# Notebook: a 78-residue minibinder against a Bacteroidota Rieske domain-containing protein

Target, Rieske domain-containing protein (Bacteroidota): MLYTWHLVEGILFSAMEENKMHDFLVGDKQVALLKKNNTLHAFAATCPHAGARLCDGWLDAQGRIVCPLHKYRFDPANGRNTSGEGYKLKTYPVEIREDYIYIGL

Starting binder: PSPEEMRELQEMLDEMERLVEEIERLPPGEGARKLRPYRIVIRAMREGPEPEDVPQMIAHLADKIRELRRMLRRLRQQ

Computed backbone of the complex, before any changes:
Amino acid sequence: MLYTWHLVEGILFSAMEENKMHDFLVGDKQVALLKKNNTLHAFAATCPHAGARLCDGWLDAQGRIVCPLHKYRFDPANGRNTSGEGYKLKTYPVEIREDYIYIGL
Amino acid sequence: PSPEEMRELQEMLDEMERLVEEIERLPPGEGARKLRPYRIVIRAMREGPEPEDVPQMIAHLADKIRELRRMLRRLRQQ
Repeated sequence: MLYTWHLVEGILFSAMEENKMHDFLVGDKQVALLKKNNTLHAFAATCPHAGARLCDGWLDAQGRIVCPLHKYRFDPANGRNTSGEGYKLKTYPVEIREDYIYIGL
Repeated sequence: PSPEEMRELQEMLDEMERLVEEIERLPPGEGARKLRPYRIVIRAMREGPEPEDVPQMIAHLADKIRELRRMLRRLRQQ
């Protein structure tokens, strides 16, 4: 798979709180970041079902992203919808370089 | 979840709703556009909260209430 590394402006990995989602415009895409267990997950900022902003939602007890509109649940590591059949959440490669965050788009 | 956690969740949802209503009573139209995400969360959490998720929901609402309180303070200073 081919992609280009983009710097996420305005945030350092060490400054991110665990289990909180933040979204950023990276290139021309809205990307959400989640720090979990001192690792970083990047995924599309909008829910694939109906386009709700995922950062307005929450994490469940299992660390899945819960969309606030219809409560679809996604695994942040692989984008798998674990609420049943249907929509998969696009995820992106992440690298941390000297506390700066890069996403493969 | 404990009965105490369920009461805390409901109290936080009530507080969040009161803050939203107070902001809506202030004159600037920008407030209305900024309130939609909060109303969506309130509705979602009142409509059958999954009991095992309640501690995470409480943590999320605490952040949202702080955001709304900052918004209200700023709007009252305009």

Every structure and every effect below was computed, the effects by comparing how a structure prediction model rated the interface of each variant and its template; nothing was measured.

## Helix 2 and helix 3 at target Trp58

The first template was the starting design. Its Met45, on binder helix 2, packed against target Trp58. The edit was M45L, which swaps one hydrophobic side chain for another. Predicted effect of M45L: unfavorable for binding, by a plain margin. The model did not place Leu45 with confidence, so the contacts gave no reason for the loss. The template kept Met45.

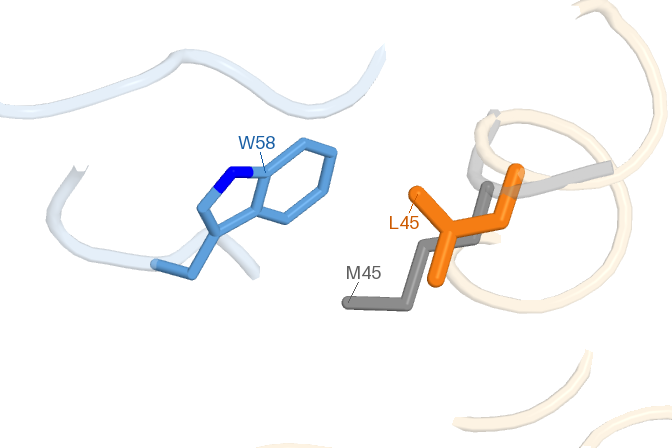
Close-up of M45L, with the old side chain in gray, the new one in orange and target Trp58 in blue. These views use one predicted model apiece and draw its polar contacts as dashes; some don't hold up in repeat predictions, and the text doesn't count them.

Met57, on binder helix 3, also packed against target Trp58. The next variant made the same swap there, M57L. Our calculations indicated that M57L strongly disfavored complex formation with the target. Leu57 had no reliable modelled position. Both side chains are hydrophobic, so a change in polarity cannot account for the drop, and the cause stayed open. Met57 remained.

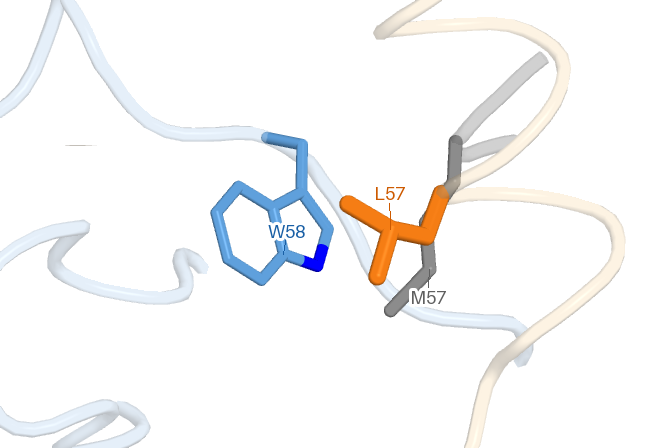
Close-up of M57L, with target Trp58 drawn.

## Helix 2 beside target Pro68 and Leu69

Binder Ile40, on helix 2, packed against target Pro68 and Leu69. The edit was I40L, which keeps the atom count and moves the branch point of the side chain. Variant I40L was annotated as affinity-enhancing in the predictions, by a plain margin. Leu40 made only light contact with Pro68 and Leu69, while the neighboring binder residue Val41 now packed against target Trp58. That new hydrophobic contact may have outweighed the looser one. I40L was carried into the template.

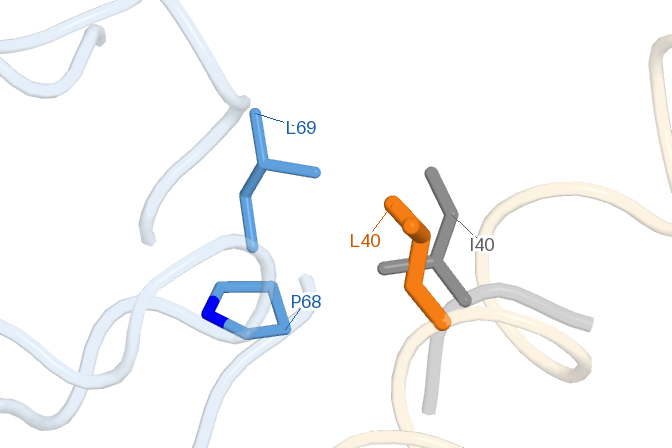
Close-up of I40L, with target Pro68 and Leu69 drawn.

## Helix 3 at target Asp60, Ala61 and Arg73

Binder Asp53, on helix 3, did several jobs. It formed a salt bridge with target Arg73, its side chain hydrogen-bonded to the backbone of target Ala61, and it packed against target Asp60 despite the like charge. The edit was D53E, the same charge on a longer side chain. In this binder, D53E was predicted to reduce binding sharply. Glu53 kept the salt bridge and the contact with Asp60, but the hydrogen bond to Ala61 was gone, as was Val41's packing on Trp58. The extra length probably cost the hydrogen bond. Asp53 stayed.

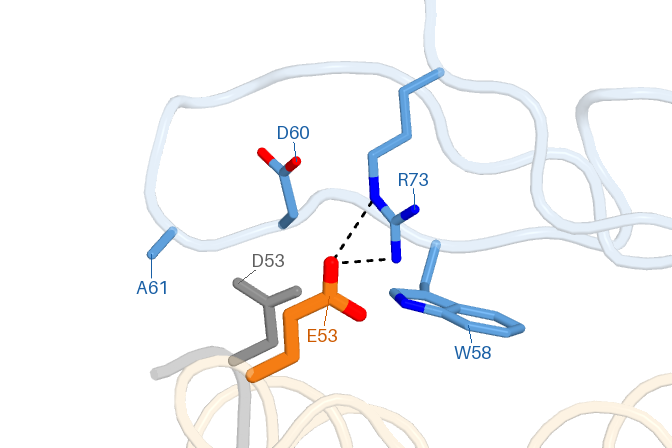
Close-up of D53E, with target Trp58, Asp60, Ala61 and Arg73 drawn.

## Helix 3 at target Gly57 and Trp58

In the current template, binder His60 on helix 3 packed against target Trp58, and Arg74, further along the same helix, had no steady target contact. The variant combined H60F + R74E. Predicted effect of H60F + R74E: favorable for binding, by a plain margin. Phe60 packed against both Gly57 and Trp58 of the target, while Glu74 still touched nothing there steadily. A less polar aromatic ring plausibly suits Trp58 better, though the pair was not tested apart. Both edits entered the template.

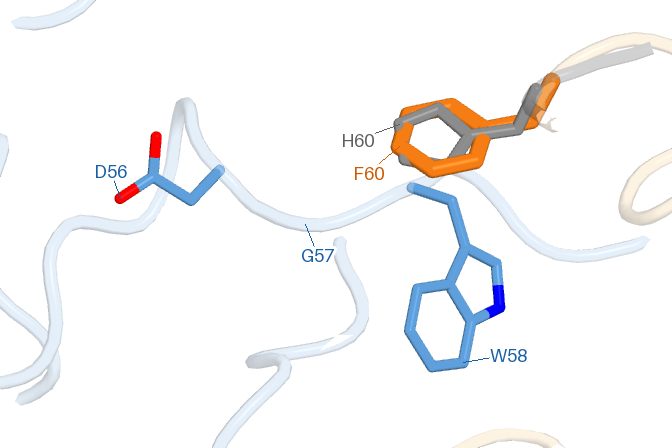
Close-up of H60F, with target Asp56, Gly57 and Trp58 drawn.

Met57 came up again, this time as M57L + L68A. Met57 packed against target Trp58; binder Leu68, also on helix 3, had no steady target contact. Our calculations indicated that M57L + L68A disfavored complex formation with the target, by a plain margin. Leu57 kept its packing on Trp58, and Leu40 gained contact with Pro68. Against that, the backbone hydrogen bond from binder Glu47 to target Lys71 disappeared, and Gln56 no longer packed on target Asp60. Those losses may explain the result, but neither edit can be blamed alone. Neither was kept.

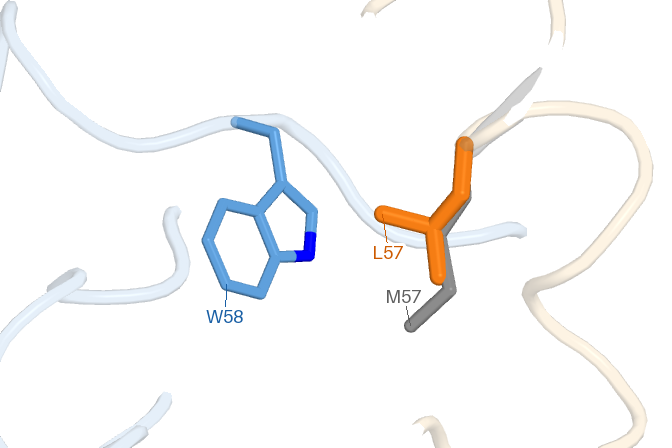
Close-up of M57L, with target Trp58 drawn.

## Helix 2 and the loop after it

Binder Val41 lightly touched target Asp56, Trp58 and Pro68, and Gly48, in the loop after helix 2, lightly touched target Lys71. The variant was V41K + G48Q. Variant V41K + G48Q was annotated as strongly affinity-lowering in the predictions. Neither new side chain was placed with confidence. One likely factor is that lysine brings a charge to a spot where valine met Trp58 and Pro68, but the share of each edit is unknown. The template was unchanged.

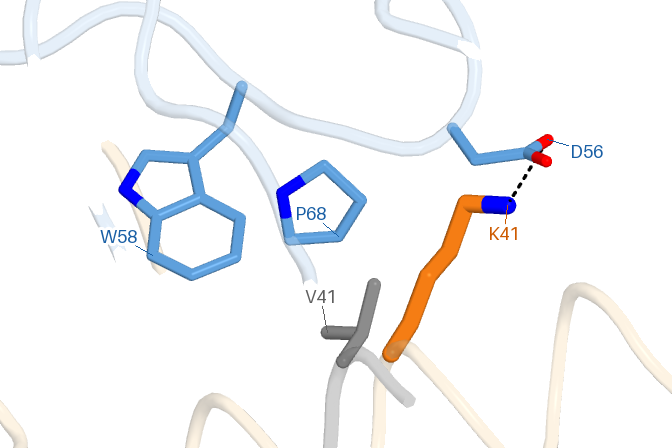
Close-up of V41K, with target Asp56, Trp58 and Pro68 drawn.

The next variant joined three edits, P37G + M45R + Q56M. Pro37, on helix 2, packed against target Asp56; Met45 packed against Trp58; Gln56, on helix 3, packed against Asp60 and Ala61. In this binder, P37G + M45R + Q56M was predicted to reduce binding by a large margin. None of the three new residues had a dependable modelled position. A charged arginine is a likely poor replacement for methionine against Trp58, though the other two edits may have contributed. All three were dropped.

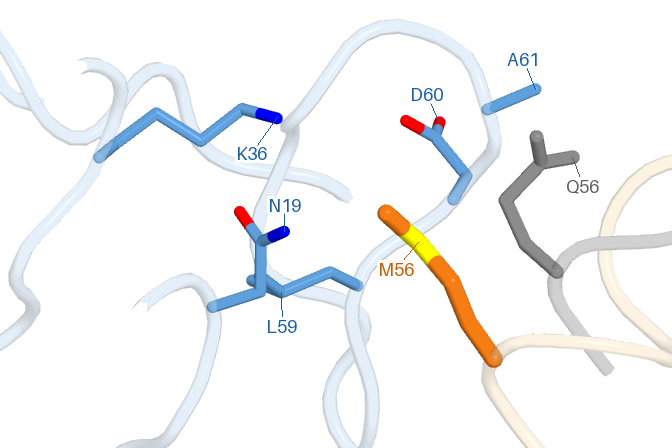
Close-up of Q56M, with target Asn19, Lys36, Leu59, Asp60 and Ala61 drawn.

Another triple followed, A44F + E50L + D63E. Binder Ala44, on helix 2, packed against target Trp58 and Lys71 and made a backbone hydrogen bond to Lys71. Glu50, in the loop, lightly touched target Arg73, and Asp63, on helix 3, formed a salt bridge with target Lys20. Predicted effect of A44F + E50L + D63E: highly unfavorable for binding. No new contact could be read with confidence. Phenylalanine is much bulkier than alanine and may not fit so close to the target, but the edits were not separated. The template stood.

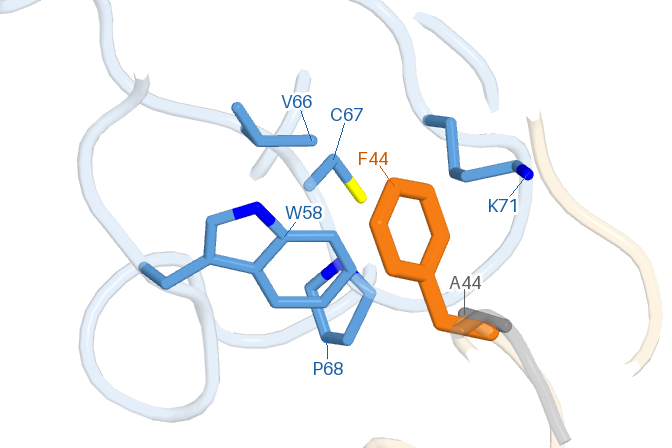
Close-up of A44F laid onto the earlier design's pose, with target Trp58, Val66, Cys67, Pro68 and Lys71 drawn.

## Around the target's Gln62 and Leu69 loops

Binder Arg43, on helix 2, used its side chain to hydrogen-bond to the backbone of target Leu69. Glu52, on helix 3, lightly touched target Ala61 and Gln62. The variant was R43H + E52M. Our calculations indicated that R43H + E52M strongly disfavored complex formation with the target. His43 had no steady target contact, Met52 only grazed Ala61, and Glu47 lost its backbone hydrogen bond to Lys71. The missing Arg43 hydrogen bond is a plausible part of the cost. Both original residues were retained.

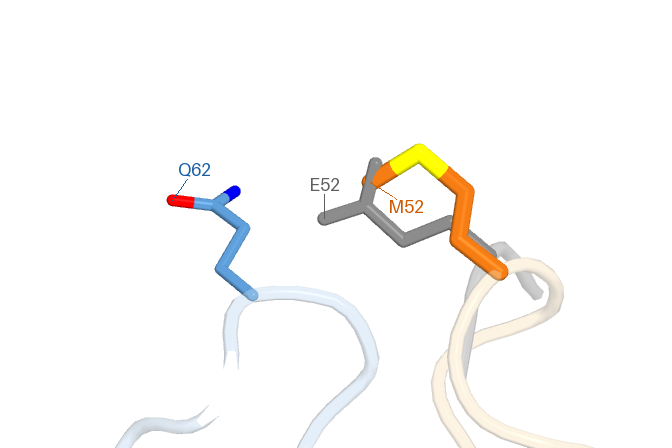
Close-up of E52M, with target Gln62 drawn.

Position 40 was then reversed with L40I. Leu40 was in light contact with target Pro68 and Leu69. Variant L40I was annotated as affinity-lowering in the predictions, by a plain margin. Ile40 packed more firmly on both target residues, so the local contacts do not explain the loss. The direction did agree with the earlier I40L result, now on a different template. Leu40 stayed.

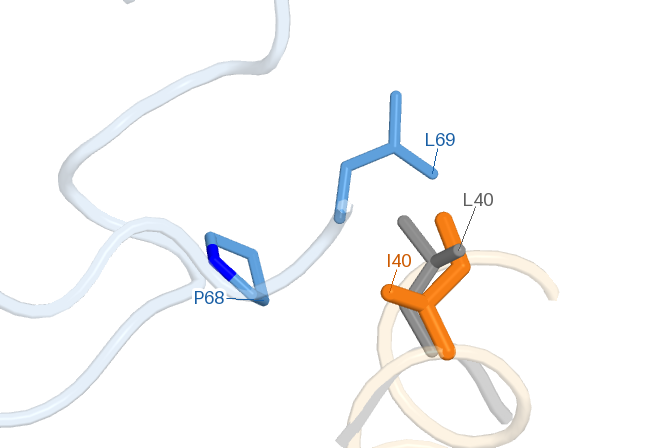
Close-up of L40I, with target Pro68 and Leu69 drawn.

## Facing target Lys71 and Arg73

The next variant was A44V + E47S. Ala44 packed against target Trp58 and Lys71 and made a backbone hydrogen bond to Lys71; Glu47 made another backbone hydrogen bond to the same lysine. In this binder, A44V + E47S was predicted to reduce binding severely. Val44 kept its packing but lost the hydrogen bond, and Ser47 only brushed Lys71. Gly48 picked up a backbone hydrogen bond to Lys71 and Leu40 packed on Pro68, which evidently did not compensate. Valine's added bulk may have disturbed the close backbone contact. Neither edit was kept.

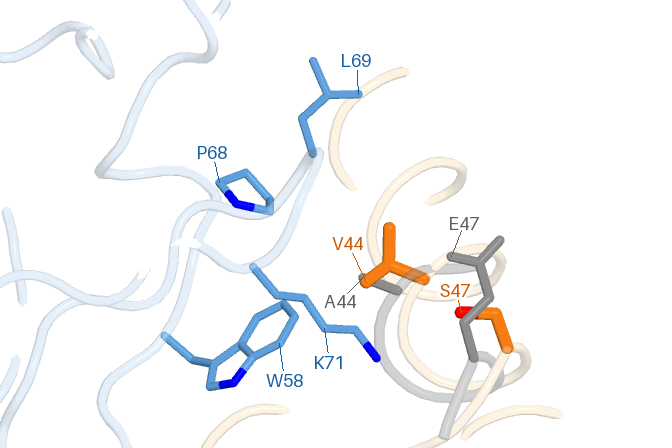
Close-up of A44V and E47S, with target Trp58, Pro68, Leu69 and Lys71 drawn.

Two acidic binder residues changed together in E50D + E52L. Glu50 lightly touched target Arg73, and Glu52 lightly touched Ala61 and Gln62. Predicted effect of E50D + E52L: very unfavorable for binding. Neither new side chain was confidently placed. The original contacts were slight, so they do not explain so large a drop. Both glutamates remained.

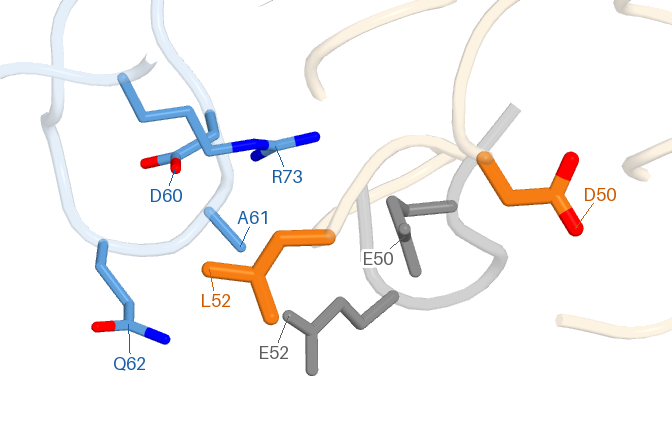
Close-up of E52L and E50D laid onto the earlier design's pose, with target Asp60, Ala61, Gln62 and Arg73 drawn.

## Helix 2 at target Asp56

Binder Pro37 packed against target Asp56. The single edit was P37D. Our calculations indicated that P37D strongly disfavored complex formation with the target. Asp37 was not modelled reliably, but a negative charge placed beside the target's own aspartate would be expected to repel it. Pro37 was kept.

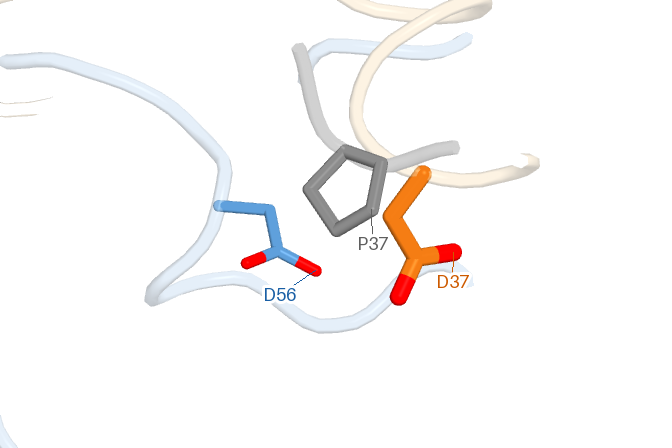
Close-up of P37D, with target Asp56 drawn.

## Trp58 from both helices

The next variant brought three edits together, M45L + P49F + M57L. Met45 and Met57 both packed against target Trp58, from helix 2 and helix 3, while Pro49, in the loop, had no steady target contact. Variant M45L + P49F + M57L was annotated as affinity-enhancing in the predictions, by a plain margin. Leu45 and Leu57 both packed against Trp58, and Phe49 still had no steady target contact. The backbone hydrogen bond to Lys71 passed from Glu47 to Gly48. The two leucines may suit Trp58 better as a pair than singly, but no variant isolated that, or the part played by Phe49. All three edits joined the template.

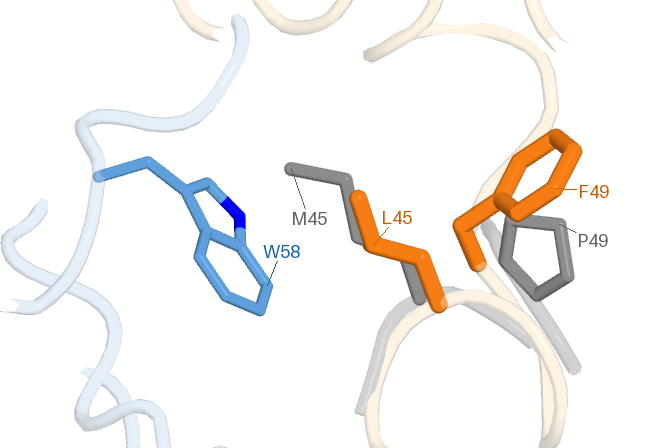
Close-up of M45L and P49F, with target Trp58 drawn.

On this template came A44D + Q56M. Ala44 packed against target Trp58 and Lys71 and held its backbone hydrogen bond to Lys71; Gln56 packed against target Ala61. In this binder, A44D + Q56M was predicted to reduce binding greatly. Neither replacement was placed with confidence. Aspartate, like the phenylalanine and valine tried before it, is larger than alanine, and lack of room is a reasonable inference. The template was left as it was.

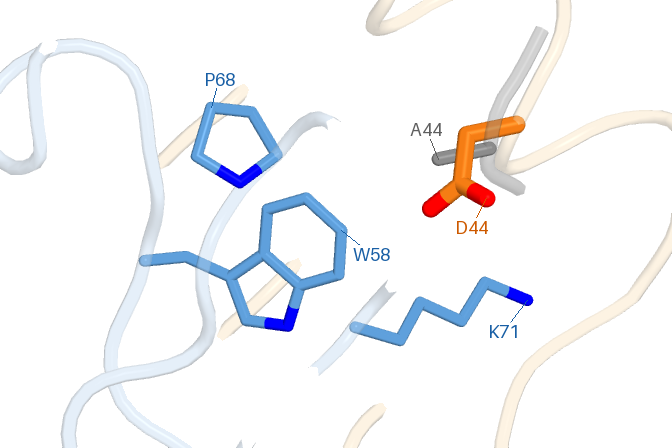
Close-up of A44D, with target Trp58, Pro68 and Lys71 drawn.

## The final design

The best design overall was therefore the template carrying I40L, M45L, P49F, M57L, H60F and R74E. It was predicted to bind far better than the starting design.

Final binder: PSPEEMRELQEMLDEMERLVEEIERLPPGEGARKLRPYRLVIRALREGFEPEDVPQLIAFLADKIRELRRMLRELRQQ

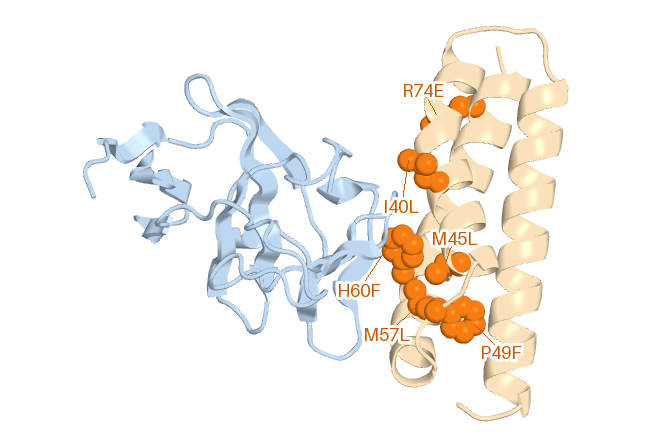
The whole final complex, with the target in pale blue, the binder in pale orange and the side chains that differ from the start as orange spheres.

## What this target appears to want

The predictions favor a hydrophobic cluster around target Trp58: leucine at binder positions 45 and 57, and phenylalanine at 60. The leucines gained only together, alongside P49F, after each had lost in earlier variants, so they are best treated as a set. Phe60 arrived with R74E, so its own share is unproven. Leucine is favored over isoleucine at 40, the better supported for having been compared in both directions.

Position 44 seems to need something small. Phenylalanine, valine and aspartate all appeared in variants with large predicted losses, though always beside other edits. Backbone hydrogen bonds from this stretch of the binder to target Lys71 are worth protecting.

Polar contacts look exacting. Aspartate at 53 is favored over the longer glutamate, and aspartate at 63 pairs with target Lys20. Arg43, Gln56 and Glu52 are best left alone, since every variant that changed them fell sharply, if never through a single edit. Proline suits 37, and a negative charge there, facing target Asp56, is the clearest thing to avoid. Charged side chains pointed at Trp58 also look risky, on less certain evidence.